Interviewer: A proline sits on a helix at this site, with the binder's phenylalanines gathered around it. The target is the putative bacterial regulatory protein SAMEA3545267_00532: MKLINIGYGNLISSERMISVVSPDAAPIKRMVQDAKDKGTLIDASCGRKTKAVIFTDSGYIVLSALQPETIANRANGKEENSDKIIERKNSDEE

The starting binder is a nanobody, numbered sequentially along its chain: QVQLVETGGGLVQAGGSLRLSCAASGSTSNIIFIGWFRQAPGKEREFVATILPPLDRTYYADSVKGRFTISRDNGKNMVYLQMHSLKPEDTAIYYCAAMVLSELGYGYDFEYWGQGTQVTVSS

Backbone model:
């Protein structure tokens, strides 16, 4: 089981994710509202603007304030761990 | 990279039934959603129904719930819209559309569209 951070310390199993999509398309917004009405929506955006909509194999829809690309990269296990380890050079008043 | 072809449109009397088919070809392994939209004269294009593989979870516009059923052929790139209890208000051009996985690894919008098929429901 591989867990990824989708913002604010919220973790999701990448193996249970079917797809990550932008919330911009009207059908996606309708699907989100339908999941909310049915009680199958998990809002992990924590009051921030939703930037990604995650469809899961259980029928739950998960909202994240992270960009869809960020979530996709973390799910693939590629650059996030390397970037976090390598970016120890946060040298400015970051 | 994805081509979509709709078939099955036509003229039908109110209360009748019609089945639309959508054949997808090309880079179909990247398809996330495939679904149906419609545009009536003088109106904006509106969502009708979509299906999300592999569990084939379906989503419908309120105006068609209980009357329309979307399905797909397992292992093939055929999607169907079975329409029952048709009303004159269902008269529109029906489009098949697909949202695909981008090079960045996520879906943005329904970017691939068929030419559309006319459905006319007479009273």
């Amino acid at each position: 089981m591989k867990l990824i951070n989708i913002g604010y310390g919220n973790l999701i199993s990448s193996e249970r994710m079917i797809s990550v999509v932008s919330p911009d398309a009207a059908p996606i917004k309708r699907m989100v509202q339908d999941a909310k009405d049915k009680g199958t929506l998990i809002d992990a955006s924590c009051g921030r603007k939703t930037k990604a909509v995650i469809f899961t194999d259980s029928g739950y829809i998960v909202l994240s304030a992270l960009q869809p690309e960020t979530i996709a990269n973390r799910a693939n296990g590629k650059e996030e761990n390397s970037d976090k380890i390598i970016e120890r050079k946060n040298s400015d008043e970051e | 990279q994805v081509q979509l072809v709709e078939t099955g449109g036509g003229l039908v009397q109110a209360g009748g039934s019609l089945r639309l088919s959508c054949a997808a070809s090309g880079s179909t392994s990247n398809i996330i959603f495939i679904g149906w939209f419609r545009q009536a004269p003088g109106k904006e294009r509106e969502f009708v129904a979509t299906i999300l593989p592999p569990l084939d979870r379906t989503y419908y516009a309120d105006s068609v719930k209980g009357r329309f059923t979307i399905s797909r052929d397992n292992g093939k790139n055929m999607v169907y819209l079975q329409m029952h209890s048709l009303k004159p208000e269902d008269t529109a051009i029906y489009y098949c559309a697909a949202m695909v996985l981008s090079e960045l690894g996520y879906g943005y919008d329904f970017e691939y569209w068929g030419q559309g098929t006319q459905v006319t429901v007479s009273s």

How do they meet?

Designer: The binder's F37, F47 and F110 lie against that proline, the target's P27, while CDR3 hydrogen-bonds to the backbone of the target's V20 and S22. Every structure and binding outcome here comes from prediction, not measurement. Swaps are always in the binder, and the residues they touch are the target's.

Interviewer: G105 in CDR3 grazes A72. Which way does affinity move with G105→L?

Designer: Sharply downward, in the prediction, with no reliable pose. The loop may need glycine's flexibility or lack room for leucine.

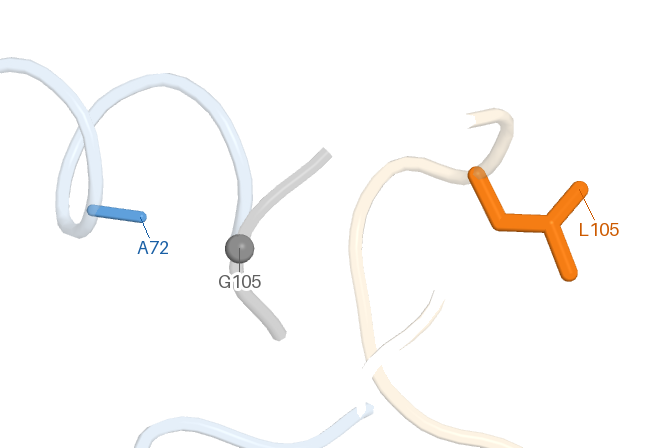
G105→L overlaid on the earlier pose near A72, with the old side chain gray, the new one orange and target residues blue. Here and below, any dashes link polar atoms that lie close in one sampled model; the text goes by what most predictions agree on, which may be fewer bonds.

Interviewer: In CDR2, L55 rests on D57 and R57 on the target's G59; CDR3's F110 covers P27. Characterise the outcome of L55→S/R57→N/F110→V.

Designer: Predicted binding is badly impaired, and the mutant finds no settled position. All three side chains shrink, probably costing packing, but I can't single one out.

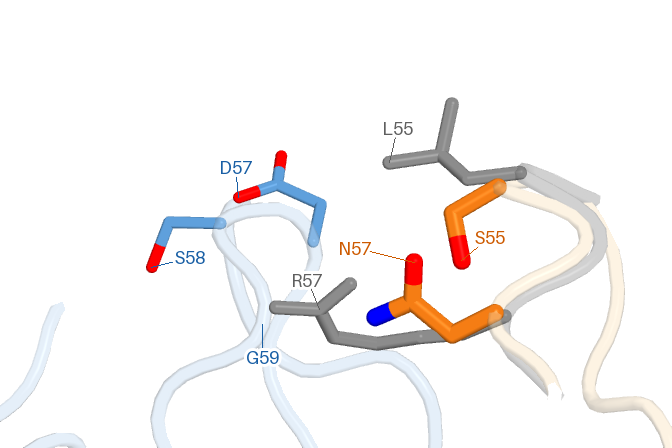
L55→S and R57→N overlaid on the earlier pose near D57, S58 and G59.

Interviewer: CDR1's I32 contacts S19 and V21, CDR2's L52 contacts F55, and CDR3's E111 has no steady partner. With I32→H/L52→Y/E111→Q, would binding stay the same?

Designer: No, it is predicted to increase, and this becomes the running best. H32 hydrogen-bonds to S19, Y52 lies on F55, and Q111 stays free. The pose shifts: the binder's T50 moves from M31 to P27, its F47 gains A26 and its Y59 gains D34, while L55 and R57 loosen their hold. The hydrogen bond and aromatic pairing are plausible contributors, though neither is isolated.

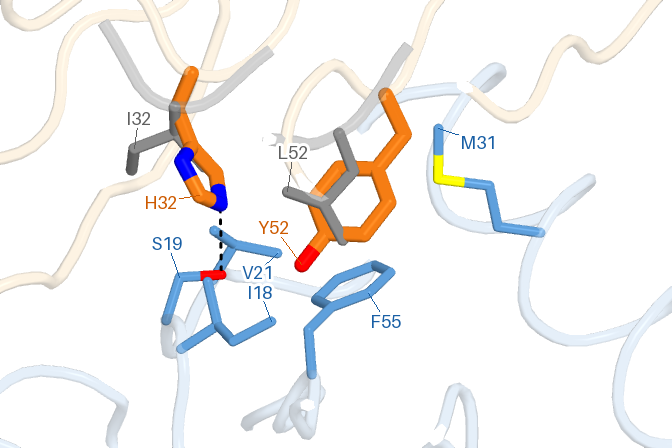
L52→Y and I32→H with I18, S19, V21, M31 and F55.

Interviewer: In CDR3, L101 brushes S19 and V21, G107 bonds to the V20 and S22 backbone, and Y108 touches S22 and P68 and bonds to E69's backbone. Assess whether L101→F/G107→V/Y108→W damages binding.

Designer: It does; modelled binding suffers. F101 has no steady contact, V107 gains V21 but loses the S22 bond, and W108 only skims its neighbours. The added bulk may keep the loop from seating.

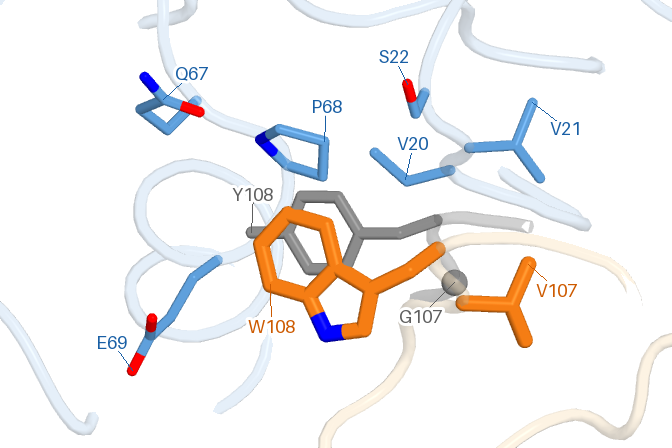
G107→V and Y108→W with V20, V21, S22, P68 and E69.

Interviewer: CDR3's S102 has no lasting target contact. Is S102→N a help, a hindrance or neither?

Designer: A predicted hindrance. Asparagine makes no steady contact either, so the interface doesn't explain it.

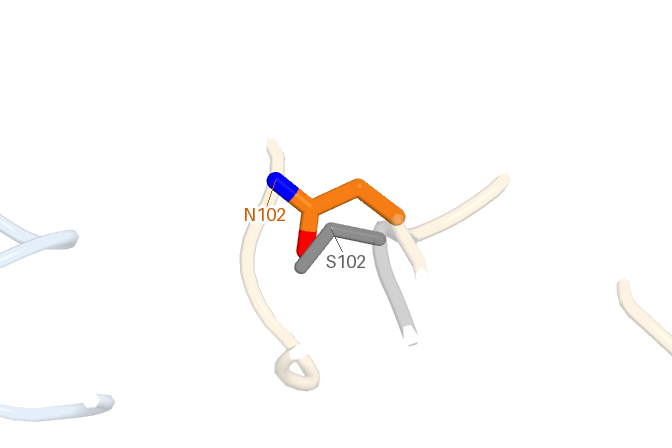
S102→N, with no target residue close enough to draw.

Interviewer: Y52 lies on F55, and Y108 on S22 and P68. CDR3's Y106 covers V20, P68, E69 and A72, with a hydrogen bond to E69. Does Y52→I/Y106→E/Y108→H weaken or strengthen binding?

Designer: It weakens predicted binding greatly, leaving no dependable pose. Three tyrosines go at once, and the new glutamate may also repel E69.

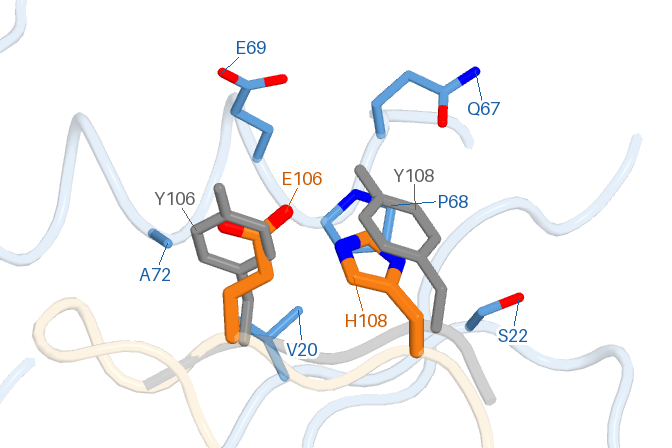
Y106→E and Y108→H with V20, S22, P68, E69 and A72.

Interviewer: T50 in CDR2 leans on P27. Where does affinity go with T50→G?

Designer: Downward, by prediction. Glycine loses the contact, presumably leaving a gap beside the proline.

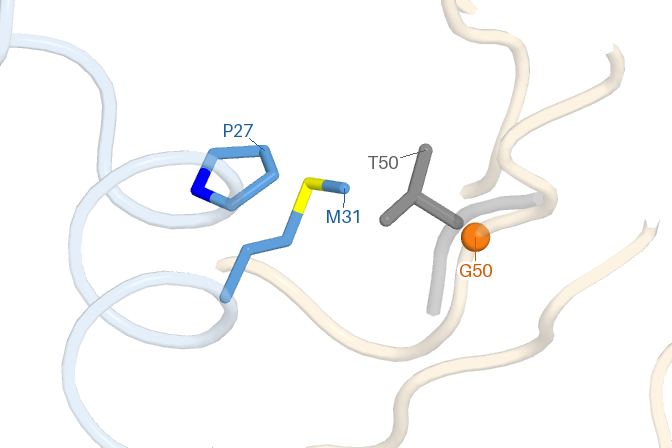
T50→G with P27 and M31.

Interviewer: And how would you characterise T50→D, at that same P27 contact?

Designer: Severely impaired binding in the model, which cannot place the mutant with confidence. Burying a charge against a nonpolar ring is probably costlier than leaving a gap.

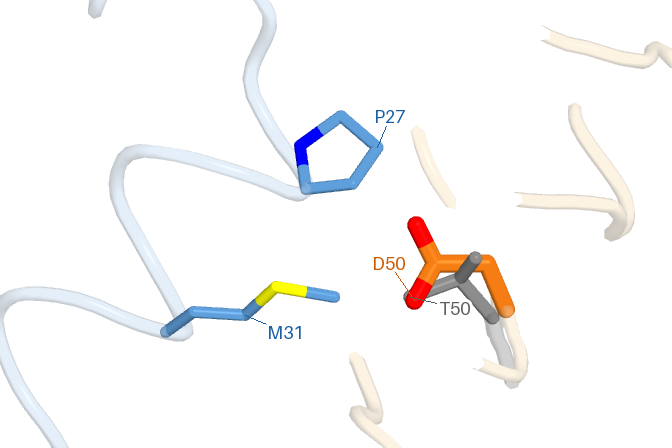
T50→D overlaid on the earlier pose near P27 and M31.

Interviewer: L55 now just grazes T56, D57 and G59. CDR2's Y59 spans R30, M31 and D34, and Y108 holds S22, P68 and E69. Would L55→I/Y59→F/Y108→N leave binding the same?

Designer: No, it is expected to fall steeply. I55 remains marginal, F59 keeps only M31, and N108 loses the E69 bond and most of the packing. Either tyrosine could account for the drop.

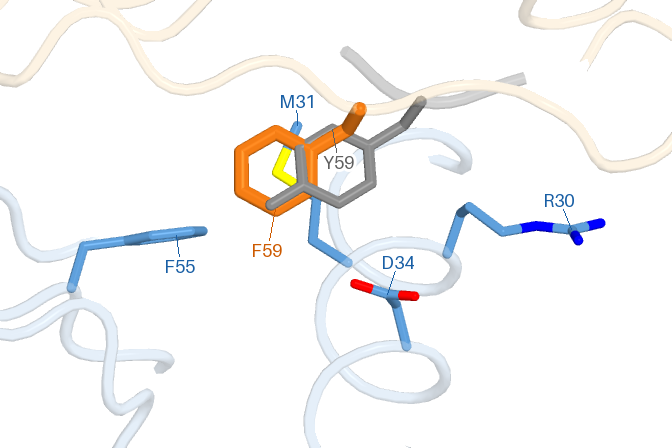
Y59→F with R30, M31, D34 and F55.

Interviewer: F110 sits against A25 and P27. Does F110→H damage binding?

Designer: It does, heavily, in the prediction; no convincing pose emerges. Histidine keeps a ring, but a smaller, more polar one, which likely suits this nonpolar patch poorly.

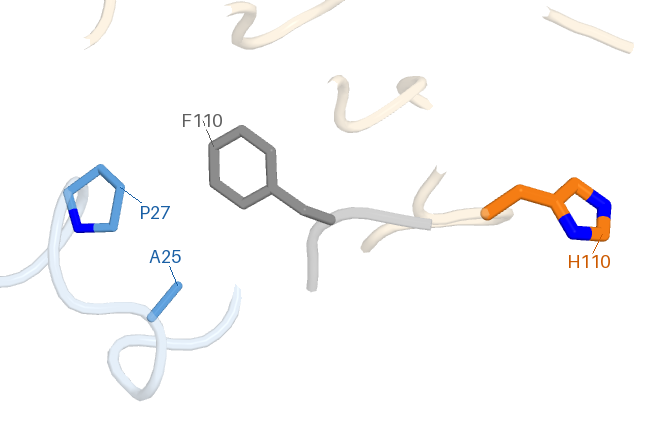
F110→H overlaid on the earlier pose near A25 and P27.

Interviewer: L101 only brushes S19 and V21. What is your verdict on L101→E?

Designer: A major predicted hindrance, with no trustworthy pose. Even a light contact may be too sheltered from water for a carboxylate.

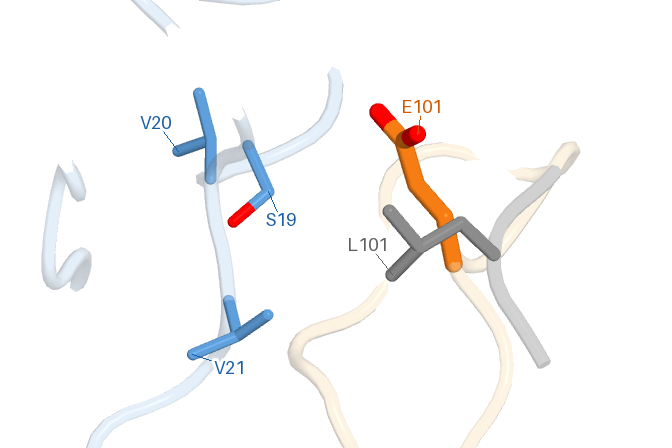
L101→E overlaid on the earlier pose near S19, V20 and V21.

Interviewer: Y59 spans R30, M31 and D34, while Y106 and Y108 both touch P68 and bond to E69. Does Y59→H/Y106→H/Y108→F strengthen or weaken binding?

Designer: It weakens computed binding drastically, and the placement becomes uncertain. Losing both hydroxyls near E69 might matter, but the swaps can't be separated.

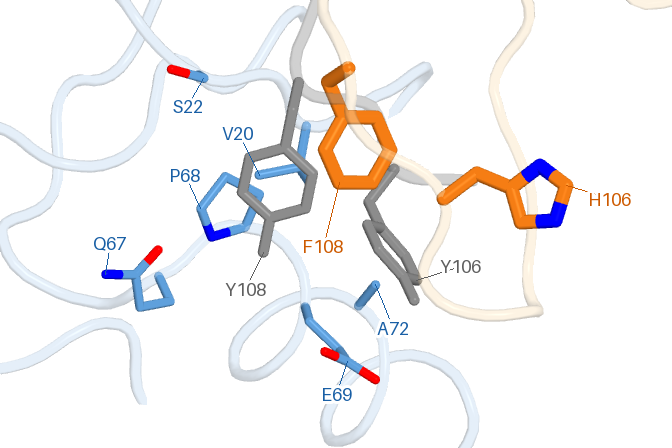
Y108→F and Y106→H overlaid on the earlier pose near V20, S22, P68 and E69.

Interviewer: Y52 rests on F55. Which way does affinity move with Y52→L, restoring the starting residue?

Designer: Far downward, the prediction says, without a reliable pose. Leucine served in the starting design, so the shifted arrangement seems to depend on tyrosine here.

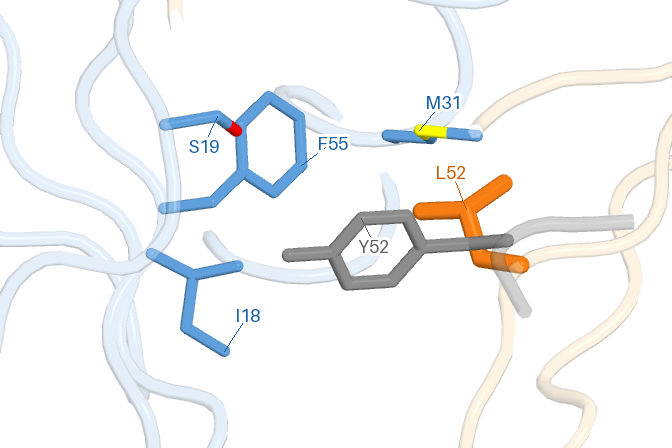
Y52→L overlaid on the earlier pose near I18, S19, M31 and F55.

Interviewer: F33 in CDR1 contacts I28, M31 and F55. Characterise F33→L.

Designer: Improved predicted binding, so the running best takes it on. L33 keeps I28 and M31 but releases F55. The binder's H32 trades its packing on S19 for V21 and F55, and its M99 gains I28. A smaller hydrophobic residue may let its neighbours settle closer.

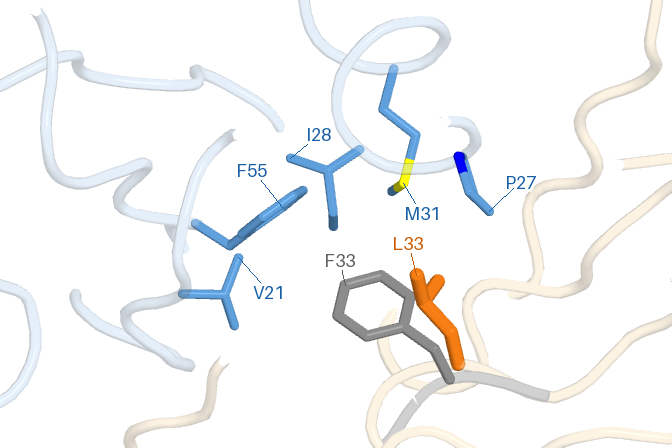
F33→L with V21, P27, I28, M31 and F55.

Interviewer: T50 now hardly reaches P27. If T50→V were the only difference, would binding remain the same?

Designer: No, it is modelled to increase, and V50 joins the running best. Valine presses against P27. It has threonine's shape with a methyl replacing the hydroxyl, so, taken with glycine and aspartate, it suggests this spot wants nonpolar filling.

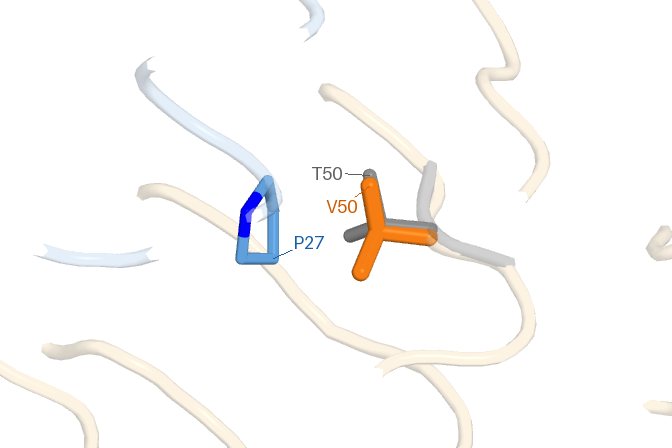
T50→V with P27.

Interviewer: Y52 now touches M31 and F55, and Y108 touches S22 and P68. CDR3's L104 lies along N76 and K78, its backbone bonded to N76. Assess whether Y52→F/L104→S/Y108→F damages binding.

Designer: It does; predicted binding suffers greatly. F52 adds I18, but S104 keeps only the backbone bond, F108 loosens, and the binder's Y106 loses its E69 bond. A weaker CDR3 grip is one possible cause.

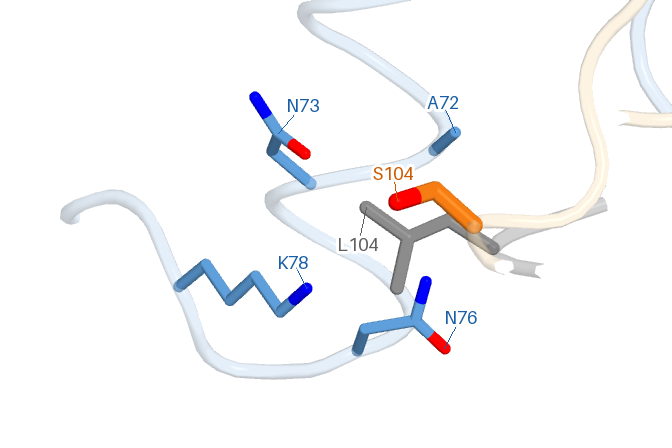
L104→S with A72, N73, N76 and K78.

Interviewer: L33 contacts I28 and M31, Y52 contacts M31 and F55, and L101 now rests on S19. Is L33→F/Y52→F/L101→G a help or a hindrance?

Designer: A large hindrance, as computed. F33 regains F55 while the binder's H32 loses it and V21. F52 trades M31 for I18 and S19, and G101 loses contact. Undoing the favorable leucine at 33 probably contributes, though the others may too.

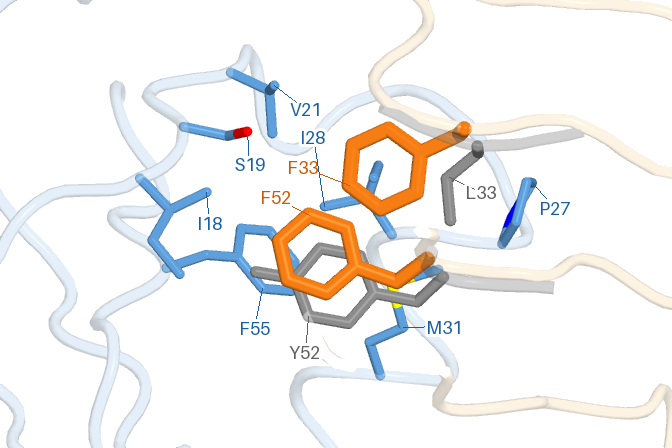
L33→F and Y52→F with I18, S19, V21, I28, M31 and F55.

Interviewer: CDR2's P54 touches I18. Y106 covers V20, P68, E69 and A72, and G107 bonds to the V20 and S22 backbone. Does P54→S/Y106→N/G107→A weaken or strengthen binding?

Designer: It strengthens predicted binding, and all three swaps enter the running best. S54 keeps I18, N106 keeps its contacts except E69, and A107 retains both backbone bonds, unlike the earlier valine. The binder's H32 moves from V21 back onto S19. Alanine may steady the loop, but the contacts don't clearly explain the gain.

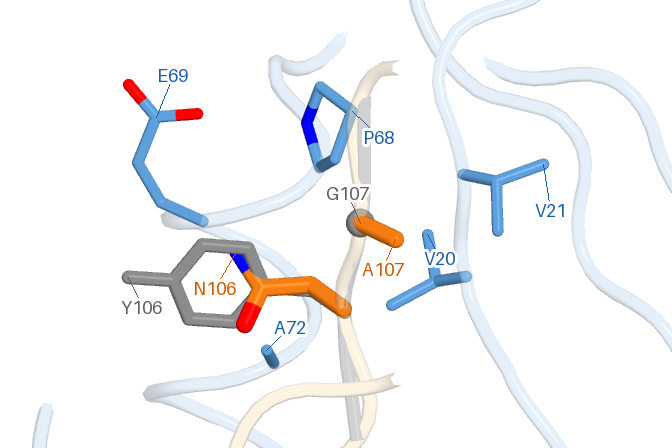
Y106→N and G107→A with V20, V21, P68, E69 and A72.

Interviewer: S54 touches I18, Y59 spans R30, M31 and D34, and Y108 lies on S22 and P68 and bonds to E69. Where does affinity go with S54→K/Y59→H/Y108→F?

Designer: Downward, in the model. K54 keeps I18, and H59 gains a hydrogen bond to D34 but loses R30. F108 keeps only S22, and the binder's N106 comes off P68. Those losses may outweigh the new bond.

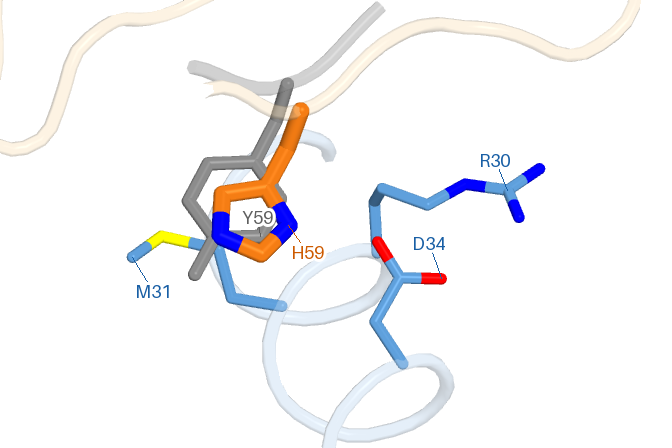
Y59→H with R30, M31 and D34.

Interviewer: Which design comes out best overall?

Designer: The one carrying I32→H/F33→L/T50→V/L52→Y/P54→S/Y106→N/G107→A/E111→Q. It has a confidently modelled interface and is predicted to bind far better than the start: QVQLVETGGGLVQAGGSLRLSCAASGSTSNIHLIGWFRQAPGKEREFVAVIYPSLDRTYYADSVKGRFTISRDNGKNMVYLQMHSLKPEDTAIYYCAAMVLSELGNAYDFQYWGQGTQVTVSS

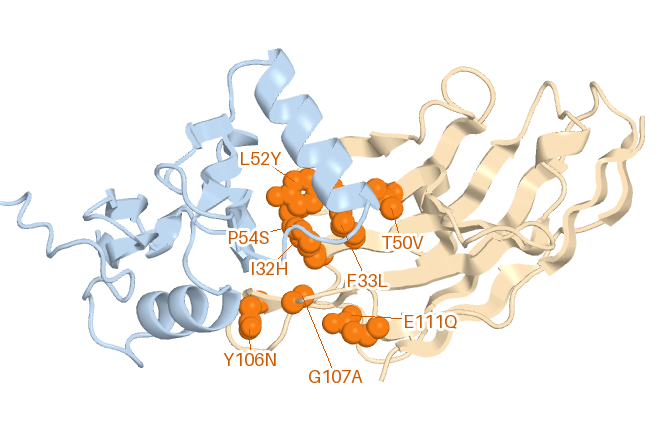
The final complex, target pale blue and binder pale orange, with side chains that differ from the start as orange spheres.

Interviewer: So what does this target want from a binder?

Designer: The predictions favor nonpolar cover for the target's P27, from the binder's F37, F47, V50 and F110. They favor leucine over phenylalanine at binder position 33, against I28 and M31, and tyrosine at 52, against M31 and F55. The binder's H32 offers S19 a hydrogen bond, and its Y59 and D62 meet R30, the latter through a salt bridge.

In CDR3, they favor small residues at 105 and 107, whose backbones pair with the target's V20 and, for 107, S22. Keep L104 along N76 and K78, and Y108 reaching P68 and E69. Every mutant replacing Y108 fares worse, though each carries other swaps too.

They disfavor acids at binder positions 50 and 101, histidine at 110, leucine at 105 and an empty space beside the target's proline.